What makes a better minibinder against the phosphocarrier protein HPr

A methionine on one of the helices of HPr, a bacterial phosphocarrier protein, was the most distinctive residue of this site, offering a flexible, greasy side chain among charged and polar neighbours. The design set against it was a 92-residue minibinder that met the target with two helices.

Target sequence: MKTFQYEITDPIGIHARPAGQLVKTAKAFQSKVMVEYNGKQTEATRLMSVMGMGIRHGSVVTVTVEGPDEEAAAQQLQAFFRETL

Starting binder sequence: SLNRAKLKPGGEHTEEEKEQMLRVVRMALRDFINELLASGAKDPEGWIKWMEDFIEDIREEFGSIMANDPEMLRIFRRELREFTERVRRILQ

Predicted complex (target, then binder):
Amino acid sequence: MKTFQYEITDPIGIHARPAGQLVKTAKAFQSKVMVEYNGKQTEATRLMSVMGMGIRHGSVVTVTVEGPDEEAAAQQLQAFFRETL
Amino acid sequence: SLNRAKLKPGGEHTEEEKEQMLRVVRMALRDFINELLASGAKDPEGWIKWMEDFIEDIREEFGSIMANDPEMLRIFRRELREFTERVRRILQ
Repeated sequence: MKTFQYEITDPIGIHARPAGQLVKTAKAFQSKVMVEYNGKQTEATRLMSVMGMGIRHGSVVTVTVEGPDEEAAAQQLQAFFRETL
Repeated sequence: SLNRAKLKPGGEHTEEEKEQMLRVVRMALRDFINELLASGAKDPEGWIKWMEDFIEDIREEFGSIMANDPEMLRIFRRELREFTERVRRILQ
């Protein structure tokens, strides 16, 4: 199991385009990707659930990755957040 | 927010949960339109592909829940139809 935290720098938060990109990225892995914020969590592959979490600029999210490709997936997800959010 | 209950295909849902889902869908559709307008609508083919993927993700998450509620299904289909028409009009 790999876990990391990320502080959102996007001025709006996880809005439609980056949410869709996150879902697409997470679906490509063999690992389960969970996003947690403010005591709530969901799978990163659930578009409406992610968008409904209320993640905004300055939010700190916790990402948990568990599965056969968890190390590579966690590294790619960290890069995705840094480049997109 | 759908964070209180992960929506399960084929599961039974309260009227409150269905209403919350519709609110999130409406917010997400509005958010998509706002991003499209802010972008200047460049790359219409790319935006159409994003719209199609966005709609499919919505259907995957909510489709089974709406299957046993004809009124919600009708509302949901109307929301997606109006959204699609609006996106295509903006990209015209």

All structures here were computed, and every verdict on binding is a prediction drawn from a modelled interface, with nothing measured.

At the start, that methionine, the target's Met48, was surrounded by binder residues including Val24, Val25, Ile58 and Phe62. The binder's Glu61 hydrogen bonded to the target backbone from Leu47 to Ser49, while its Glu35 did the same at Ala16 and Arg17. The binder's Asp57 and Glu60 formed salt bridges with the target's Lys27. Each round below edited the binder and was compared with the baseline, meaning the best design up to that point.

Round 1 changed Asp31 to Pro in the first helix, and predicted affinity decreased sharply. The aspartate had hydrogen bonded to the backbone of the target's Ala16, which proline only grazed. Packing against the target's Met51 and Gly52 also thinned, despite a new contact with its Leu47. Proline has no polar side chain and tends to distort a helix, and either could explain the loss. Asp31 stayed.

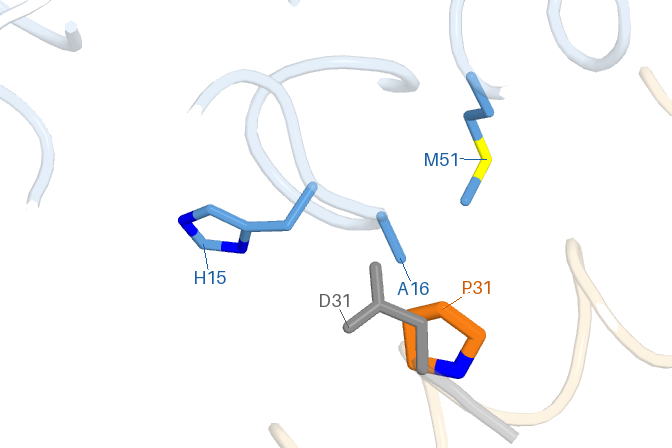
Asp31 to Pro, with the old side chain in gray, the new one in orange and the target's His15, Ala16 and Met51 in blue. Each close-up shows one of several predicted models, with close polar atoms joined by dashes; the text goes by what most predictions agree on, which may be fewer bonds.

Round 2 changed Asp31 to Ser, and the modelled interaction got stronger. Serine hydrogen bonded to the backbone of the target's Ala16 just as aspartate had, so the contacts alone do not explain the gain. Possibly a small neutral hydroxyl was cheaper to bury than a carboxylate. Ser31 entered the baseline.

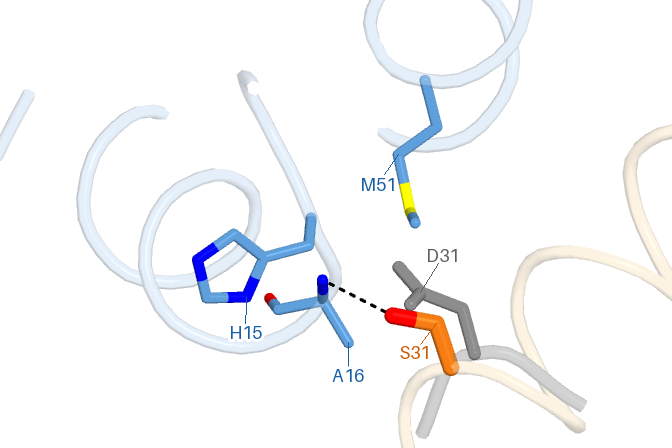
Asp31 to Ser, beside the target's His15, Ala16 and Met51.

In round 3, Arg4 to Ile made the design far more likely to bind, by the model. Arginine, in the loop ahead of the first helix, had made no lasting contact. Isoleucine lay against the target's Met48 and Ser49, and the binder backbone at Ile4 and Ala5 hydrogen bonded to the target's Arg46. Some contacts elsewhere dropped out, including a bond from the binder's Glu61 to the target's Ser49. A hydrophobic side chain probably helped settle the loop, where a positive one may have been repelled by the target's arginine. Ile4 was carried forward.

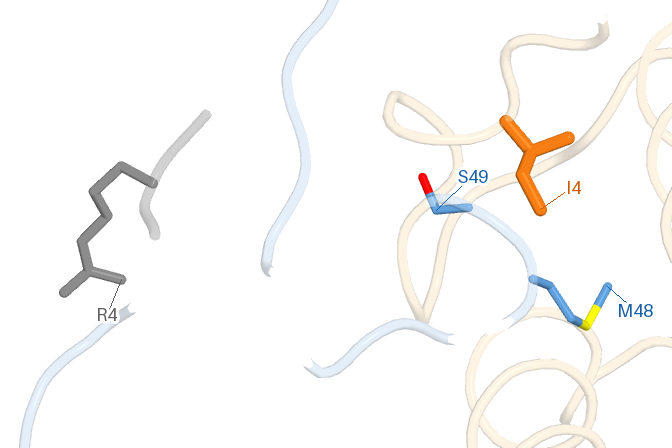
Arg4 to Ile near the target's Met48 and Ser49, with the old binder overlaid on the new pose.

Round 4 tried Met27 to Ile in the first helix, and predicted affinity was about unchanged. Methionine had rested on the target's Met51, which the shorter, branched isoleucine hardly reached, while the binder's Val24 regained contact with the target's Gly52. The two shifts may have offset each other. The baseline kept Met27.

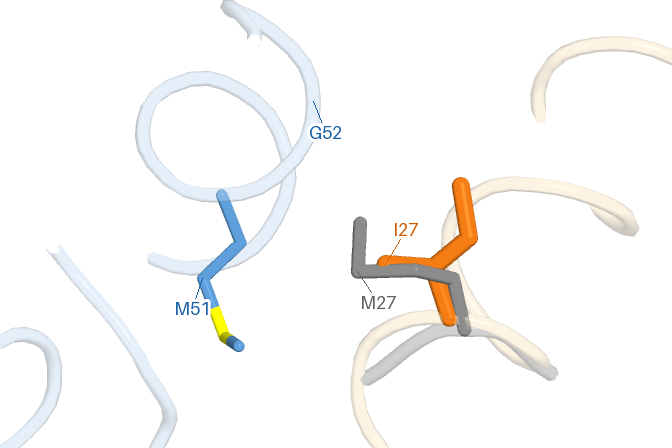
Met27 to Ile, with the target's Met51 and Gly52.

Round 5 paired Ile4 to Lys with Leu7 to Asp, and the design ranked lower. Both original loop residues had bonded through their backbones to the target's Arg46, and Ile4 had also covered its Met48 and Ser49. Neither charged replacement held on to the target, and the binder's Ala5 lost its backbone bond too. This suggests that the loop relied on hydrophobic character, though the cost cannot be divided between the edits. Both were dropped.

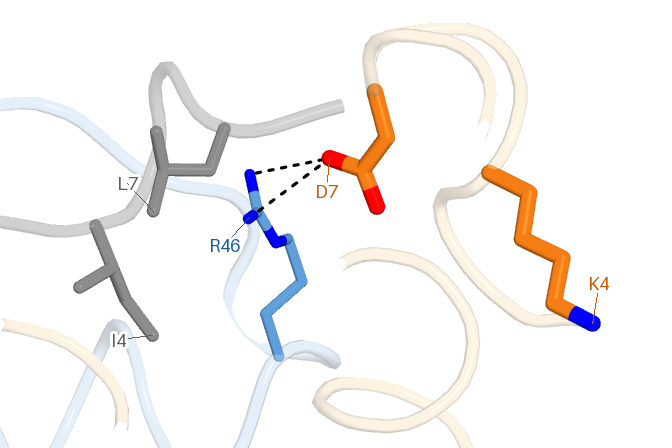
Ile4 to Lys and Leu7 to Asp near the target's Arg46, with the old binder overlaid on the new pose.

With Asn3 to Glu in round 6, the modelled interaction held roughly steady. Either side chain at this loop position leaned on the target's Lys40. An acid beside a lysine might be expected to form a salt bridge, but none appeared, and Asn3 remained.

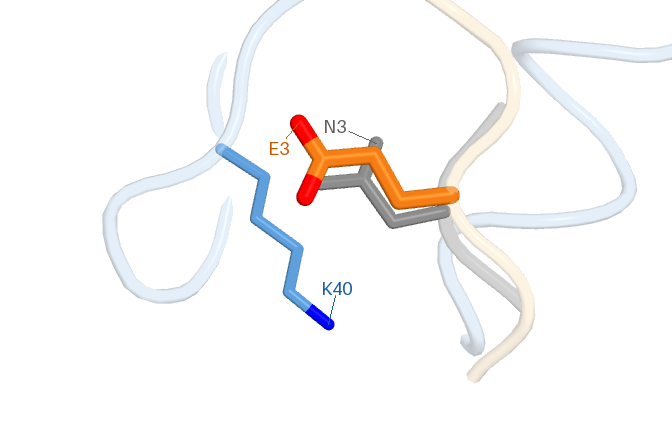
Asn3 to Glu, next to the target's Lys40.

Round 7 changed Glu61 to Asp in the second helix, and predicted affinity decreased. Glutamate had combined a salt bridge to the target's Arg46 with hydrogen bonds to the backbone of its Leu47, Met48 and Ser49. Aspartate kept the bridge and added a bond to Ser49, but no longer bonded to Leu47. Nearby packing shifted as well, with the binder's Ile4 leaving the target's Met48. Since the charge was the same, the likely problem was a side chain one carbon too short. Glu61 was retained.

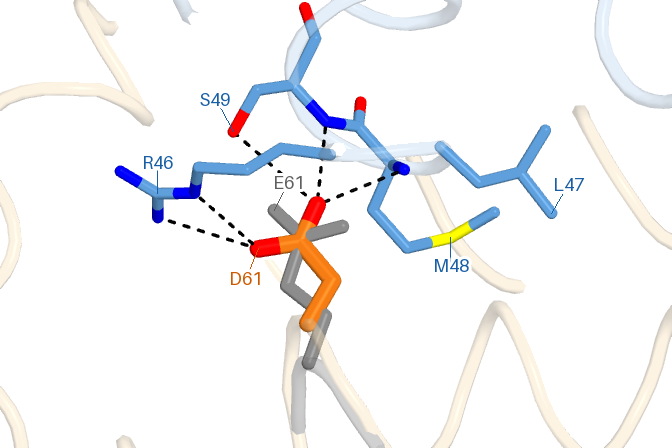
Glu61 to Asp, with the target's Arg46, Leu47, Met48 and Ser49.

Round 8 combined Asp57 to Leu with Glu61 to Asn, both in the second helix, and the modelled interaction got weaker. Leucine traded the salt bridge with the target's Lys27 for contact with its Val23. Asparagine lost the bridge to the target's Arg46 and the bond to its Ser49 backbone, and the binder's Ile4 came away too. Removing both acids opposite basic residues plausibly cost more than the new packing returned. Neither edit was kept.

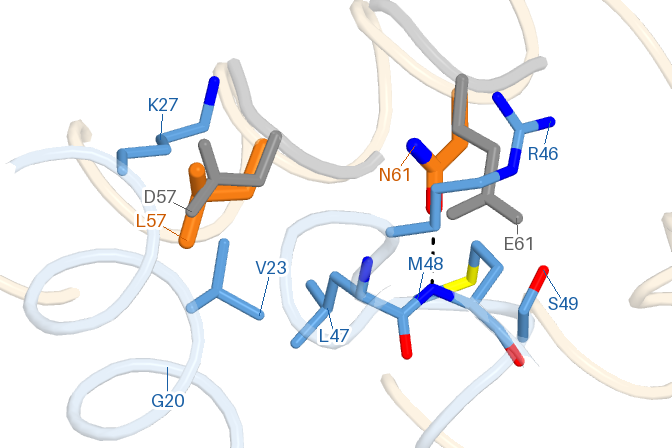
Asp57 to Leu and Glu61 to Asn, with target residues including Val23, Lys27, Arg46 and Ser49.

Round 9 tested Glu61 to Gln, which left the design less likely to bind, by the model. Glutamine has the reach of glutamate without the charge. It still bonded to the target's Met48 and Ser49, but lost the Leu47 backbone bond and the Arg46 salt bridge. The binder's Ile4 and Ala5 also let go of that arginine, hinting that the acid helped position it for the loop. The baseline did not change.

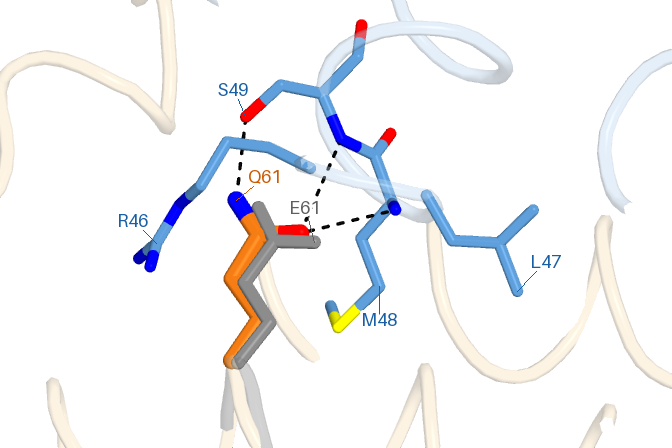
Glu61 to Gln, facing the target's Arg46 through Ser49.

In round 10, Val25 to Glu came with Trp50 to Phe, and predicted affinity increased. In the first helix, valine had sat against the target's Met48, which glutamate only brushed. In the second, phenylalanine kept tryptophan's contacts with the target's Ala16 and Arg17 but not with its Gly20. The binder's Glu61 regained a hydrogen bond to the target's Ser49. Reduced packing does not readily explain a gain, and neither edit can be credited alone. Both joined the baseline.

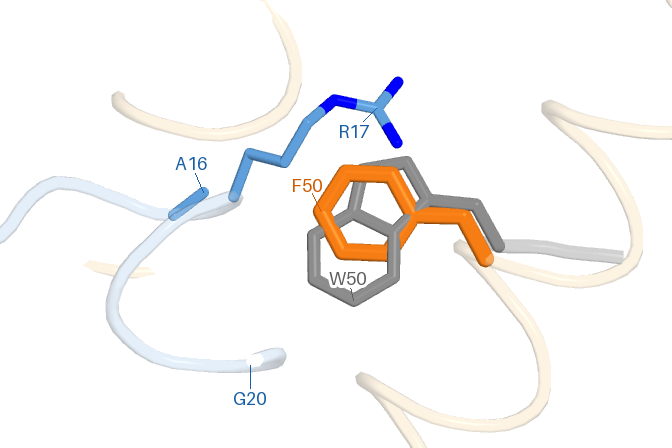
Trp50 to Phe, with the target's Ala16, Arg17 and Gly20.

Round 11 put Val24 to Leu together with Glu61 to Gln, and the design ranked far lower. Leucine, in the first helix, touched the target's Met48 and Gly52 as valine had. Glutamine preserved the hydrogen bonds this time, but the salt bridge to the target's Arg46 was gone, as was the bond from the binder's Ala5 to that residue. Given round 9, the missing charge probably contributed, and leucine's bulk may have added to the cost. The pair was discarded.

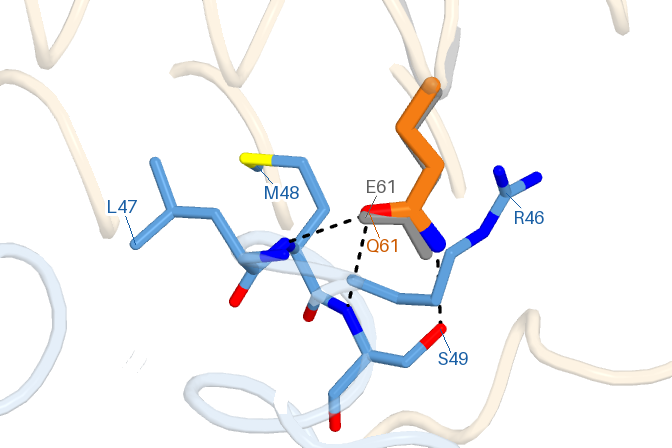
Glu61 to Gln, shown against the target's Arg46, Leu47, Met48 and Ser49.

Round 12 changed Glu25 to Ile, and the modelled interaction weakened. Isoleucine made real contact with the target's Met48 where glutamate had hardly any, but the binder's Met21 lost its own contact there. The branched side chain may simply have displaced a neighbour, or the acid may have suited this generally basic site. Glu25 stayed.

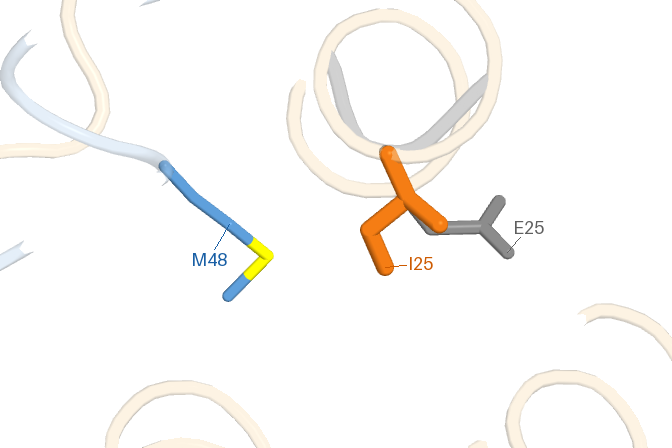
Glu25 to Ile, beside the target's Met48.

After Ala5 to Asn in round 13, the design ranked about level with the baseline. The loop's backbone bond to the target's Arg46 survived, and asparagine also touched the target's Gln41 and hydrogen bonded to its backbone. An exposed hydrogen bond often just replaces one to water, which may be why it earned nothing. Ala5 was kept.

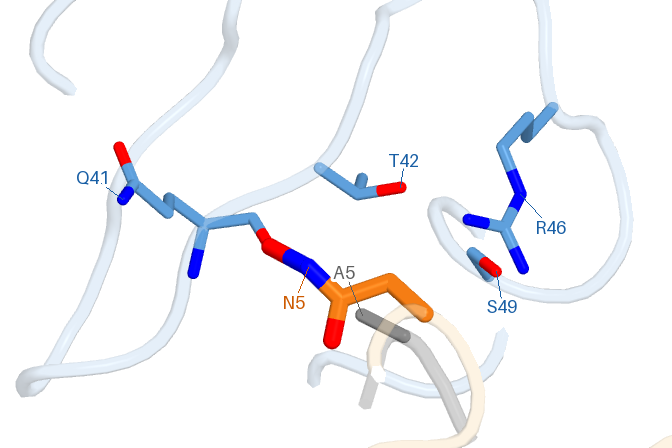
Ala5 to Asn, with the target's Gln41, Thr42, Arg46 and Ser49.

Round 14 combined Glu35 to Pro with Phe54 to Tyr, and binding became far less likely, by the model. Glu35, in the first helix, had bonded to the target's His15 and the backbone of its Ala16 and Arg17. Phe54, in the second, had nestled among the target's Ala16, Leu47 and Met51. The variant could not be placed reliably, so there were no new contacts to read. Proline would remove those bonds and strain the helix, and tyrosine would bring a hydroxyl into a greasy patch, so either could be responsible. Both were rejected.

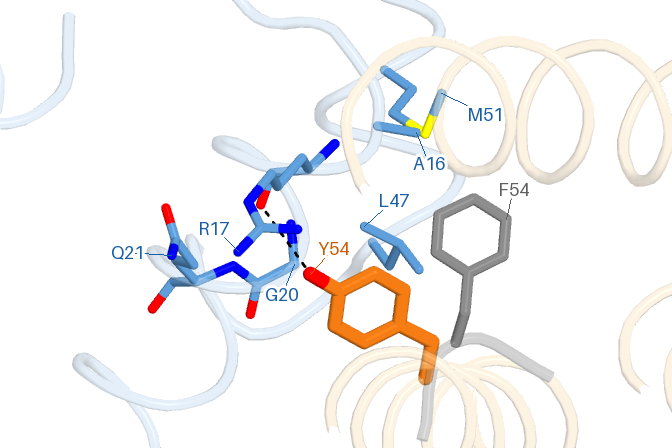
Phe54 to Tyr, with target residues including Ala16, Leu47 and Met51.

Round 15 changed Glu61 to Lys, and predicted affinity fell steeply. No trustworthy bound arrangement emerged. Lysine would set a positive charge beside the target's Arg46 and could not accept hydrogen bonds from the neighbouring backbone as glutamate had, which likely accounts for the result. Glu61 remained.

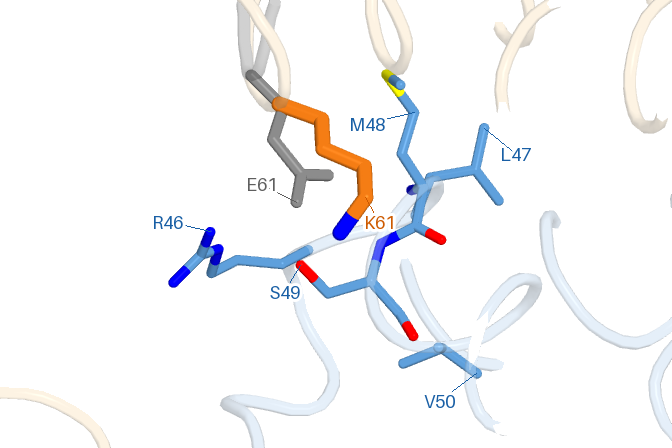
Glu61 to Lys near the target's Arg46 through Val50, with the variant overlaid on the earlier design's pose.

In round 16, Val24 to Phe gave a weaker modelled interaction. Valine had touched the target's Met48 and Gly52, whereas the ring kept only Gly52, and the binder's Glu25 picked up contact with the methionine. The space there probably suited a compact side chain better. Val24 was retained.

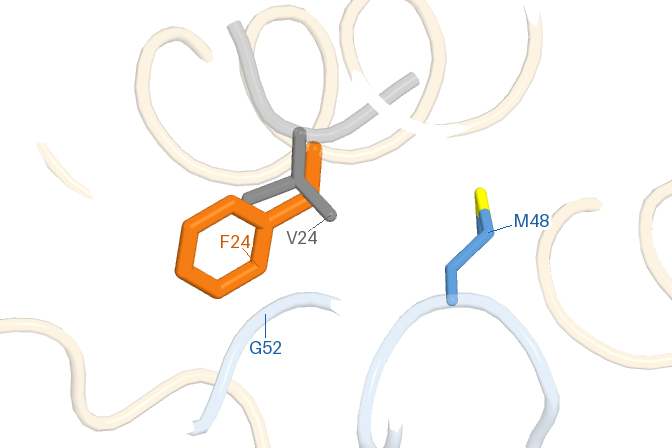
Val24 to Phe, with the target's Met48 and Gly52.

Round 17 paired Ile58 to Met with Glu61 to Pro in the second helix, and the design ranked much lower. Isoleucine had spanned the target's Leu47 and Met48, while methionine reached only Leu47. Proline kept none of glutamate's contacts, and the binder's loop lost packing against the target's Lys40 and Ser49. The other edits at position 61 make proline the likelier cause, although it was not tested alone. Neither edit was carried forward.

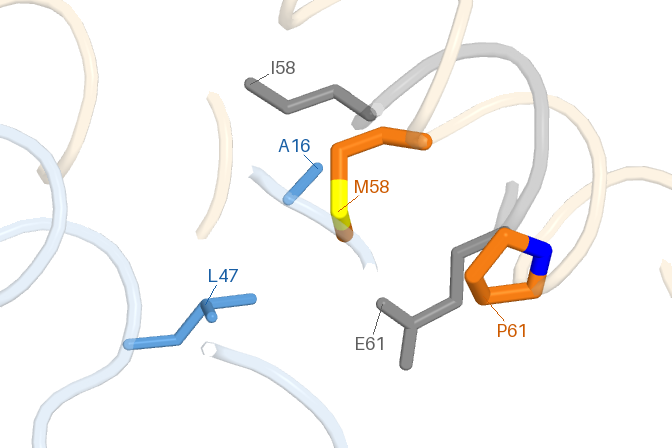
Ile58 to Met and Glu61 to Pro near the target's Ala16 and Leu47, with the old binder overlaid on the new pose.

Round 18 combined Met21 to Phe with Asp57 to Val, and predicted affinity decreased. Phenylalanine, in the first helix, met the target's Met48 as methionine had. Valine stayed on the target's Leu47 and gained its Val23, but gave up the salt bridge to its Lys27. That echoed round 8 and suggests the charge pair was worth more than the packing, though both rounds included a second edit. The baseline stood.

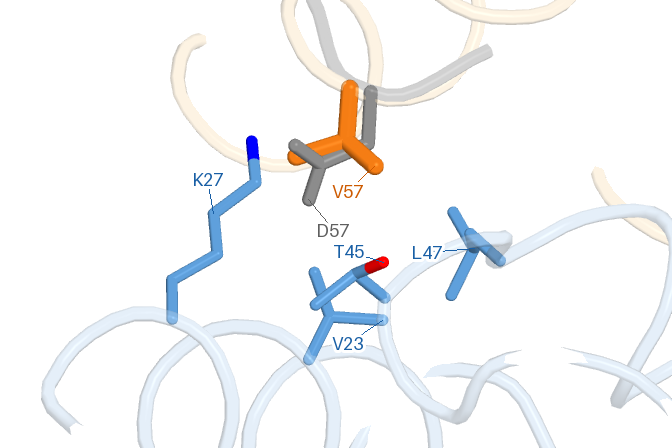
Asp57 to Val, with the target's Val23, Lys27, Thr45 and Leu47.

The best design overall was the one from round 10, carrying Arg4 to Ile, Val25 to Glu, Asp31 to Ser and Trp50 to Phe. It ranked far higher than the start, and its interface was predicted with confidence.

Final binder sequence: SLNIAKLKPGGEHTEEEKEQMLRVERMALRSFINELLASGAKDPEGWIKFMEDFIEDIREEFGSIMANDPEMLRIFRRELREFTERVRRILQ

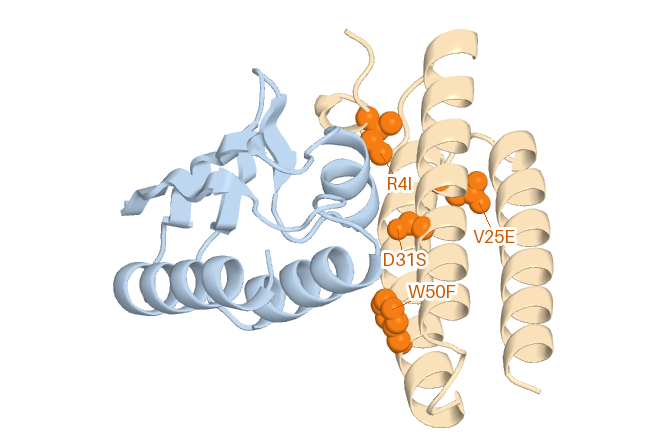
The whole final complex, with the target in pale blue, the binder in pale orange and the side chains that differ from the start as orange spheres.

For this target, the predictions most consistently favor glutamate at binder position 61, with the charge to pair with the target's Arg46 and the reach to bond along its backbone from Leu47 to Ser49. Around the target's Met48 they favor a hydrophobic loop residue such as Ile4 and a compact Val24, supported by the binder's Met21, Ile58 and Phe62. Near the target's Ala16 they favor a small polar Ser31. The best binder also kept Glu35 by the target's His15, Phe54 against its Leu47 and Met51, and the acids Asp57 and Glu60 opposite its Lys27, though none of these was tested alone. The binder's Glu25 and Phe50 were favored as a pair.

The predictions argue against proline in the binder's interface helices, against shortening, neutralizing or reversing the acid at position 61, and against an aromatic ring at 24. They also lean against charged residues at 4 and 7 together, and against exchanging the acids at 25 or 57 for hydrophobic side chains, even when that adds packing.